Designing a minibinder against Entamoeba ribosomal protein S12

The starting design is an 86-residue minibinder that lays its first and fourth helices against a helical patch of the putative 40S ribosomal protein S12 from Entamoeba invadens IP1. Every structure and binding outcome described here is computed, not measured.

Target sequence: MSEENGEAQVAQEVEQVEELSQELKDIKEVLKQAKVQCTLIKGLKQSLKFIENDNALYAFIAEDLDEEDYKKLITALCKEKNIKIVKVPQKSQLAEWTSQAKVNAEGKVVRSTKCSCAVIGKRIRMSDELKRMQAKVQA

Starting design: MSEKEREVIRLLVIFFLILIERVLAEKSPDYRKDIERYRRRLKNVTSLEEIIKFMREEVNLSGKEFRRVSRRLRIFYRAFKKMINN

Computed backbone of the complex, before any changes:
């Protein structure tokens, strides 16, 4: 038993984490681009309304969403509308990546607290990050 | 009624209230009170037809609005059943 075996195992774990992080980095950048381009809808009810109006390109759903009924409803609606769902591991990540900075009465920057679901619109401009995300979702 | 069918109907009520909220918001500033009352009235429904009967009798819709919402409910009833049974 040598440190070389331990180092090889650690290197493999880091590489696997970086691969997952790269997919999540692309998702994060796509959400940022949608926000900048004013085509990001967030919130379970608002997302459902947007999807029902046939404006949605992708839905993003947190895997740890505790609102199972809304998750199932969005899933069924996306399936009927042929909208692909992109899974984000934690709603805290989705909330961070979709949040908008606000300034409270005390002058401090605060962010929106929760986001279990977000949707981006069909008018989003193509980017390298969006292309990579699309390839992973469609595969 | 099976647990799966109960879940389908619960999801359908949520979807129904979303559809109706859009219509009522154009008609009345008090629509949020109406939506909450409808939610309570629909808590124990067991079928799509009970939801449609409730809409016919209790919600102020035009004939066109009623037919449109009914059609969407039927489409999504099938989608919810497929999703939950798979």
């Amino acid at each position: 038993m040598s440190e070389e075996n331990g180092e090889a195992q650690v290197a493999q774990e880091v590489e696997q984490v970086e691969e997952l992080s790269q997919e999540l980095k692309d998702i994060k950048e796509v959400l940022k681009q949608a926000k900048v381009q004013c085509t990001l809808i967030k919130g379970l009810k608002q997302s459902l309304k947007f999807i029902e109006n046939d404006n949605a390109l992708y839905a993003f759903i947190a895997e740890d969403l505790d609102e199972e009924d809304y998750k199932k409803l969005i899933t069924a609606l996306c399936k009927e509308k042929n909208i692909k769902i992109v899974k984000v591991p934690q709603k805290s990540q989705l909330a961070e990546w979709t949040s908008q900075a606000k300034v409270n009465a005390e002058g401090k920057v605060v962010r929106s607290t929760k986001c279990s679901c977000a949707v981006i619109g069909k008018r989003i401009r193509m980017s390298d990050e969006l292309k990579r995300m699309q390839a992973k979702v469609q595969a | 009624m099976s647990e799966k069918e109960r879940e389908v109907i619960r999801l359908l009520v949520i979807f129904f209230l979303i559809l109706i909220e859009r219509v009522l918001a154009e008609k009345s500033p008090d629509y949020r009170k109406d939506i909450e009352r409808y939610r309570r009235r629909l808590k124990n429904v067991t079928s799509l037809e009970e939801i449609i009967k409730f809409m016919r009798e209790e919600v102020n819709l035009s004939g066109k609005e009623f037919r449109r919402v009914s059609r969407r409910l039927r489409i999504f009833y099938r989608a919810f059943k497929k999703m939950i049974n798979n």

The binder's L11, I14, I18, F76, F80 and M83 cover a surface built around target L48, Y70, L73, A76 and L77. Around them, binder E7, R10, E21 and R72 form salt bridges. Each trial edits the template, the best design so far, and is compared with it. Edits always name binder residues.

What happens with E21D and A79V? In helix 1, E21 pairs with target K45, while A79 in helix 4 has no steady partner. Predicted binding is much stronger, and both edits enter the template. The shorter D21 pairs with target K49 instead, V79 grazes target A76, and binder R22 gains packing against target K49. A better-placed charge or the added nonpolar bulk could be responsible.

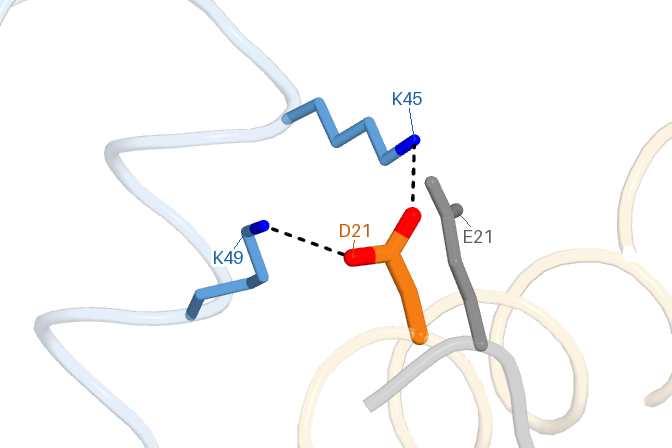
E21D beside target K45 and K49, with the old side chain gray, the new one orange and target residues blue. The close-ups each come from a single predicted structure, whose polar contacts are dashed; some don't hold up in repeat predictions, and the text doesn't count them.

How do I14N and F76T fare? I14 rests on target D69, Y70 and L73, and F76 on target A76, L77 and E80. The variant ranks far lower and has no reliable pose. Both edits put smaller, polar groups against a largely hydrophobic surface, probably weakening the packing of both helices.

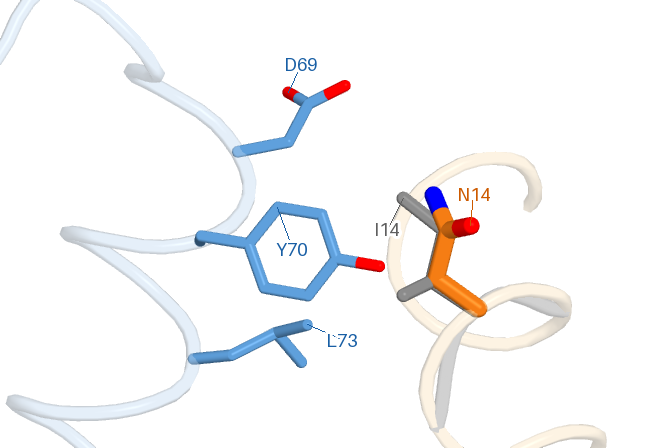
I14N overlaid on the template's pose, with target D69, Y70 and L73.

What follows from R72P with F80D? Binder R72 bridges target E52 and E80, and F80 lies against target L73 and A76. The modelled interaction gets much weaker, and the binder cannot be placed with confidence. Proline removes the charge and may distort helix 4, while aspartate is costly to bury, so either could be the cause.

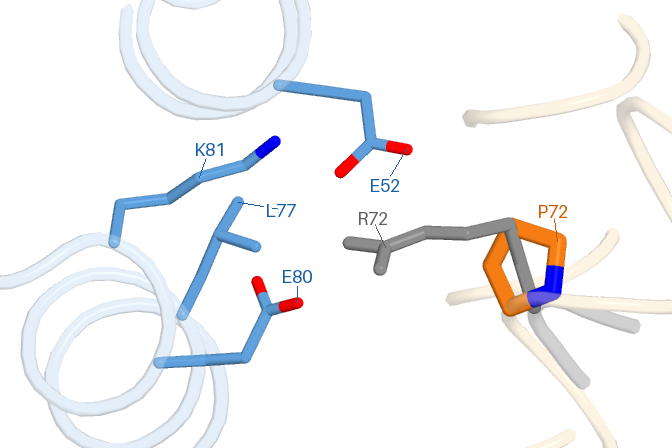
R72P overlaid on the template's pose, with target E52, L77, E80 and K81.

What does F76Y do alone? It adds a hydroxyl to the ring lying on target A76, L77 and E80. Predicted binding is much weaker. Y76 keeps target L77 and E80 but leaves A76, and binder R22 loses its contacts with target K49 and E52, although binder E7 and F15 gain packing. The site seems to have little tolerance for a polar tip on this ring.

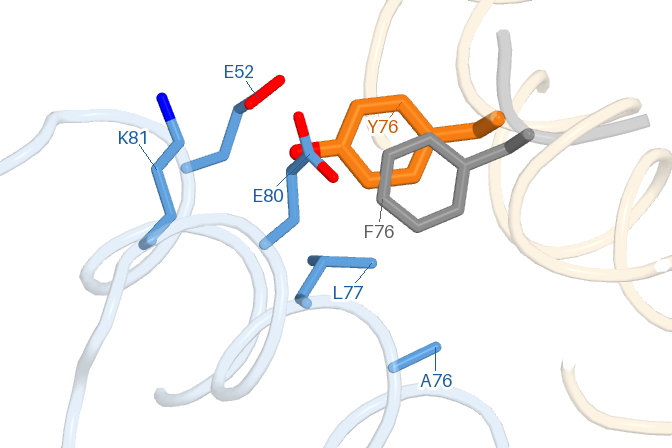
F76Y among target E52, A76, L77, E80 and K81.

And F15V together with F76L? F15 only brushes target E52 and L73, whereas F76 sits on target A76, L77 and E80. This design ranks far lower, with no dependable placement. Both replacements are hydrophobic, which suggests that size or aromatic shape matters at one position or both.

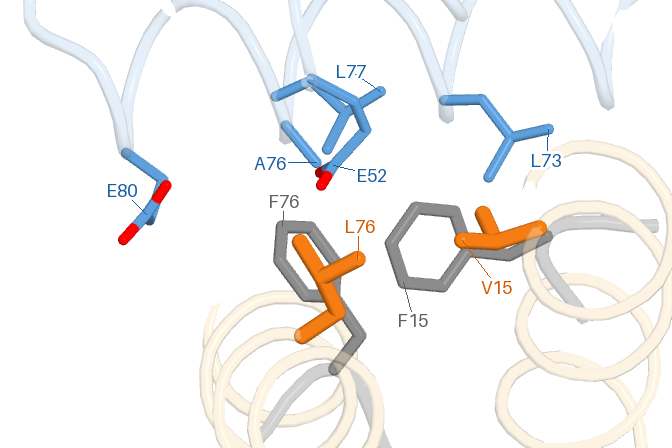
F76L and F15V with target E52, L73, A76, L77 and E80.

What comes of L19G and R22S? L19 leans on target E52, while R22 touches target K49, pairs with E52 and hydrogen-bonds to N53. The modelled interaction becomes far weaker. Neither new residue keeps a steady contact, and binder R72 loses its bridge to target E80. Lost reach is a likely cause, and glycine may also loosen helix 1.

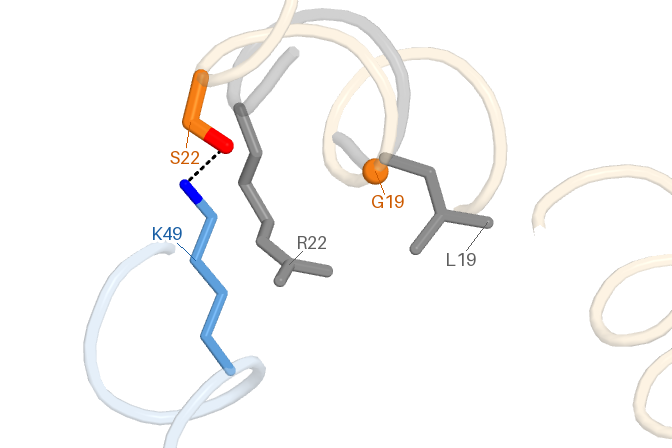
R22S and L19G near target K49, with the old binder overlaid on the new pose.

How does the design respond to R10H and L11W? R10 forms a salt bridge with target D69, and L11 fits against target D69 and K72. Predicted binding is far weaker, and the pose is uncertain. Mostly neutral histidine probably gives up the bridge, and tryptophan may crowd a space suited to leucine.

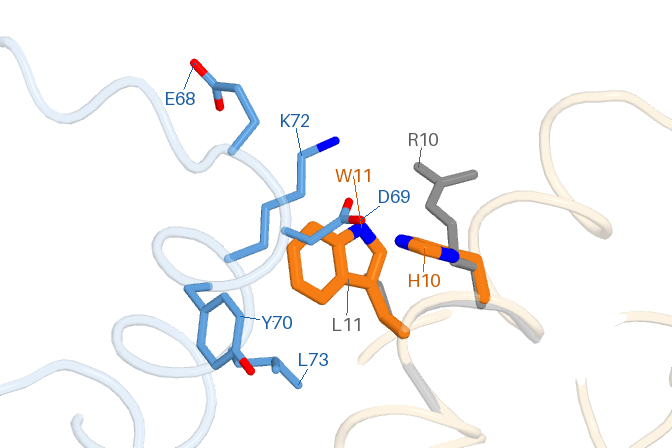
L11W and R10H overlaid on the template's pose, with target E68, D69, Y70, K72 and L73.

What if L11I accompanies F80D? L11 contacts target D69 and K72, and F80 covers target L73 and A76. The pair ranks much lower. I11 keeps both contacts and adds target L73, while D80 loses L73 and sits near the like charge of target E80. Binder R22 also lets go of target E52 and N53. Aspartate looks the likelier cause, though neither edit is tested alone.

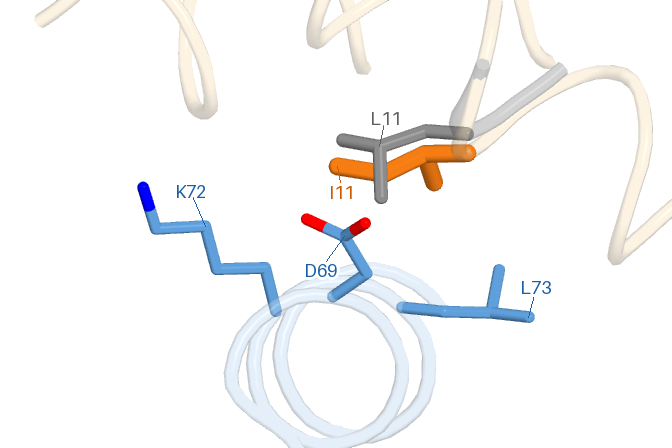
L11I with target D69, K72 and L73.

What is the effect of R10E, which reverses the charge paired with target D69? The modelled interaction gets much weaker, and no trustworthy pose emerges. Attraction presumably turns into repulsion, and this single edit argues for a positive side chain at binder position 10.

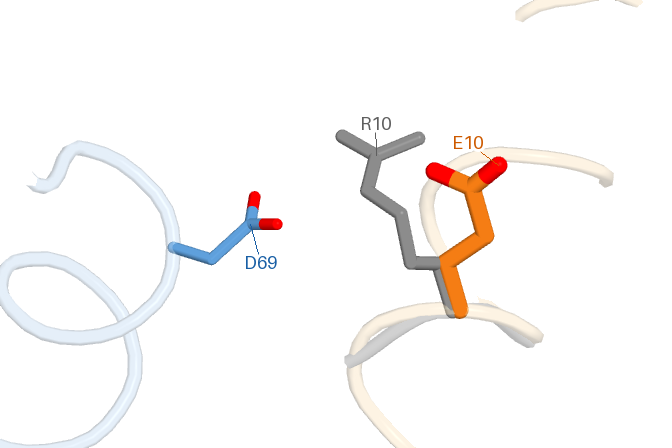
R10E overlaid on the template's pose, with target D69.

Where do E7K and D21N lead? E7 pairs with target K72 while lying near target D69, and D21 pairs with target K49. The variant ranks far lower and cannot be positioned reliably. Lysine would face another lysine and asparagine has no charge, so both salt bridges are probably lost.

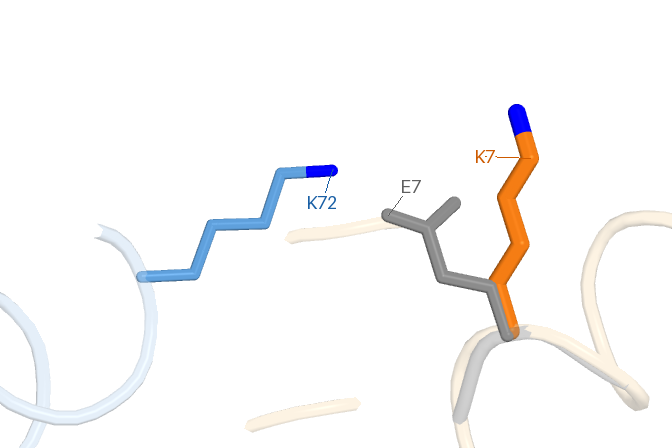
E7K overlaid on the template's pose, with target K72.

What about F80L, replacing the ring that lies on target L73 and A76? Predicted binding is stronger, and the edit joins the template. L80 only skims those residues, but binder F76 gains target L73 while leaving E80. Binder E7 and R72 gain packing on target K72 and E52 respectively, and binder R22 releases target E52. A smaller hydrophobic residue may let its neighbours settle more favorably.

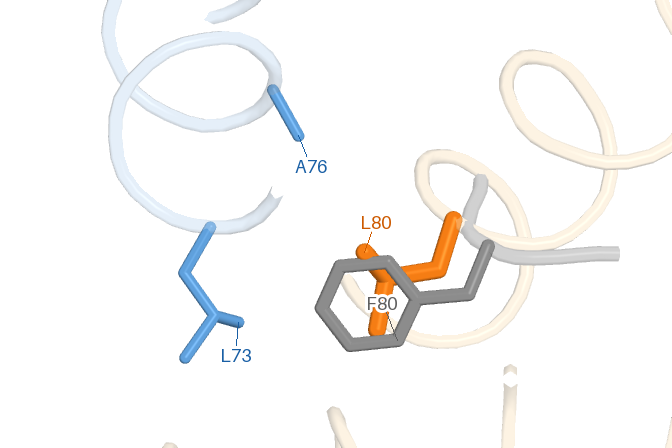
F80L with target L73 and A76.

Does T46R, at a loop position with no steady target contact, make a difference? The design ranks about the same, and the template keeps T46. Arginine finds no lasting partner either, probably because it lies too far from the target.

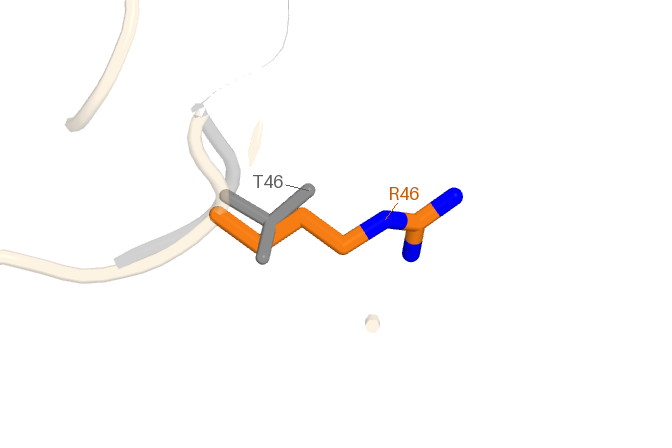
T46R, with no target residue close enough to draw.

How do F15T and L80Q turn out? F15 now rests against target E52, and L80 lightly touches target L73 and A76. The modelled interaction is much weaker, leaving the pose unresolved. Both edits exchange hydrophobic side chains for polar ones, so even these modest contacts may help shield the interface or support the binder's fold.

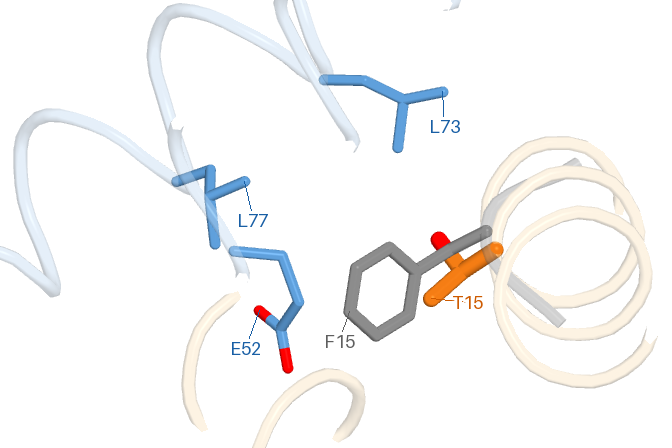
F15T overlaid on the template's pose, with target E52, L73 and L77.

What does K64E bring? K64 belongs to helix 4 but makes no regular contact with the target. Predicted binding is essentially unchanged, and the edit is not kept. E64 has no steady partner either, so charge here appears to matter little.

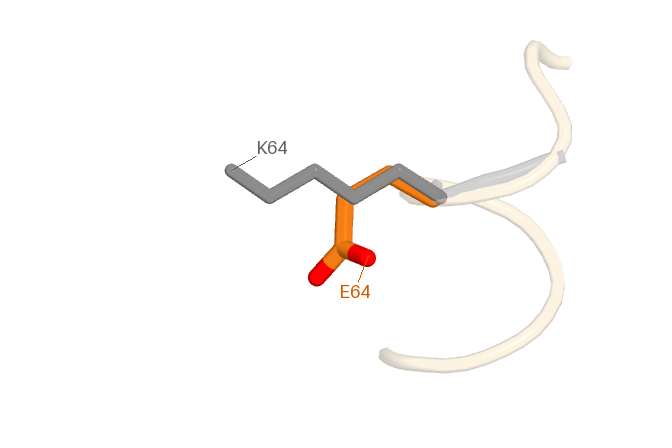
K64E, with no target residue near enough to show.

What happens when R72H replaces the arginine that bridges target E52 and E80, close to target K81? The design ranks much lower. H72 makes a hydrogen bond to target E52, but both salt bridges are gone. Histidine is probably too short and too weakly charged to link the acids.

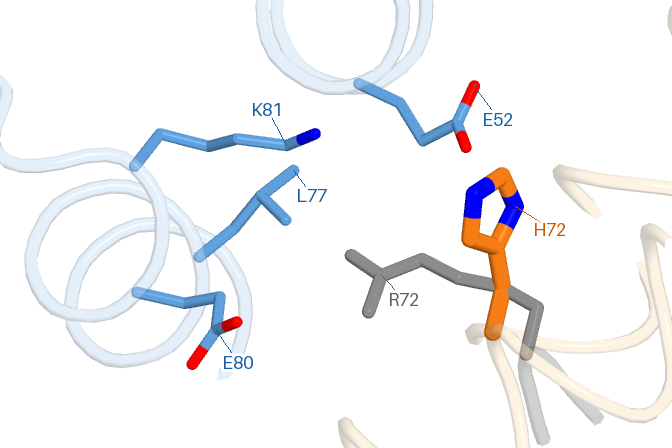
R72H with target E52, L77, E80 and K81.

How does K33R fare in helix 2, where the lysine has no steady hold on the target? The modelled interaction stays about level, and the template retains K33. Arginine likewise forms no lasting contact, as might be expected of a conservative edit away from the interface.

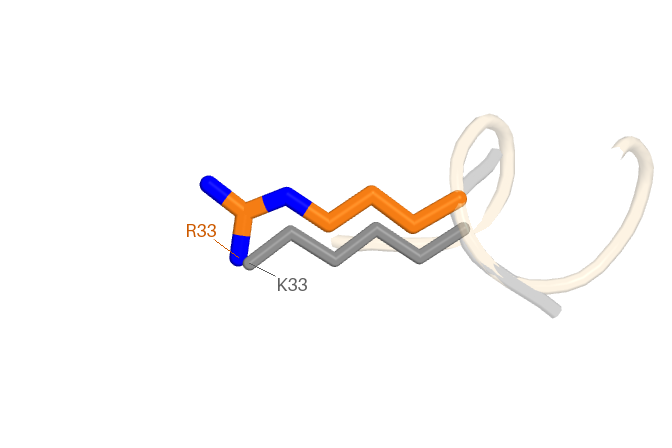
K33R, with no target residue within drawing range.

What results from R22K and M83R? R22 hydrogen-bonds to target N53, and M83 lies against target K72 and A76. The variant ranks about equally, and neither edit is carried forward. K22 just reaches target N53, while R83 keeps contact with target A76. Long, flexible replacements seem tolerable here, although opposing effects could be cancelling.

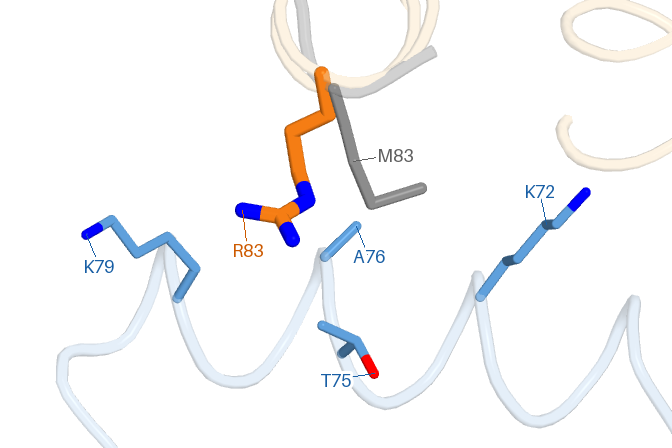
M83R with target K72, T75, A76 and K79.

And R72M, which puts methionine in place of the arginine paired with target E52 and E80? Predicted binding is far weaker, with no convincing pose. Methionine offers length without charge, so together with the histidine result this points to a need for positive charge that reaches both acids.

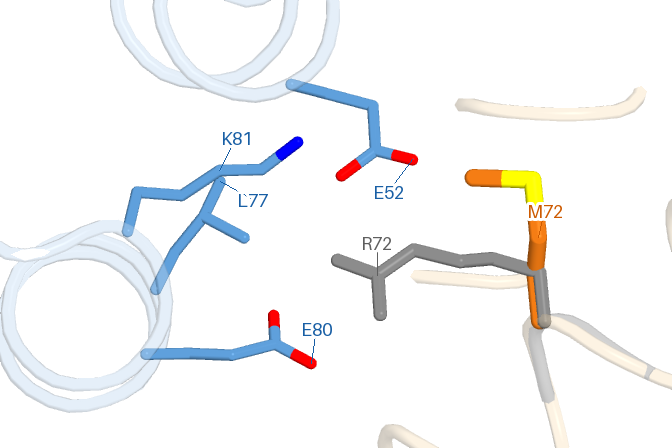
R72M overlaid on the template's pose, with target E52, L77, E80 and K81.

The best design overall carries E21D, A79V and F80L. It ranks far higher than the start, and its interface is confidently predicted.

Final design: MSEKEREVIRLLVIFFLILIDRVLAEKSPDYRKDIERYRRRLKNVTSLEEIIKFMREEVNLSGKEFRRVSRRLRIFYRVLKKMINN

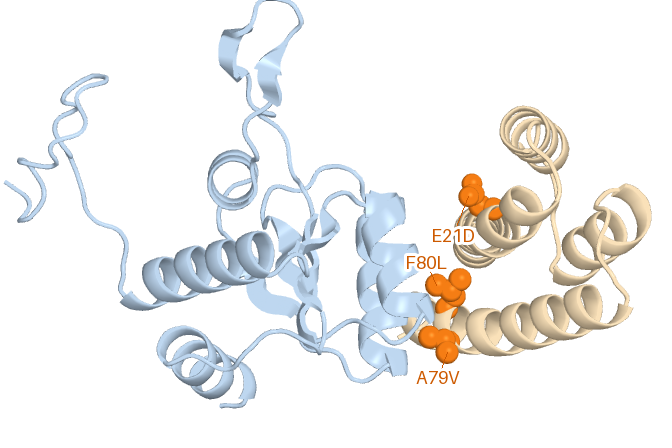
The final complex, with the target pale blue, the binder pale orange and the side chains from E21D, A79V and F80L as orange spheres.

The predictions favor a hydrophobic centre, with binder L11, I14 and F76 around target L73, I18 on target L48 and K49, F15 and L19 against target E52, and V79 and M83 on target A76. Binder position 76 does best with phenylalanine, even compared with tyrosine, whereas position 80 prefers leucine to phenylalanine. Around that centre they favor complementary charges: binder R10 for target D69 and binder R72 for target E52 and E80, both supported by single edits, and binder E7 and D21 for target K72 and K49, supported only by paired edits.

For strong predicted binding, avoid polar or charged groups in the centre, removing or reversing the paired charges, and shortening binder positions 19 and 22 together to very small residues. The edits tried away from the interface, at binder positions 33, 46 and 64, make little difference.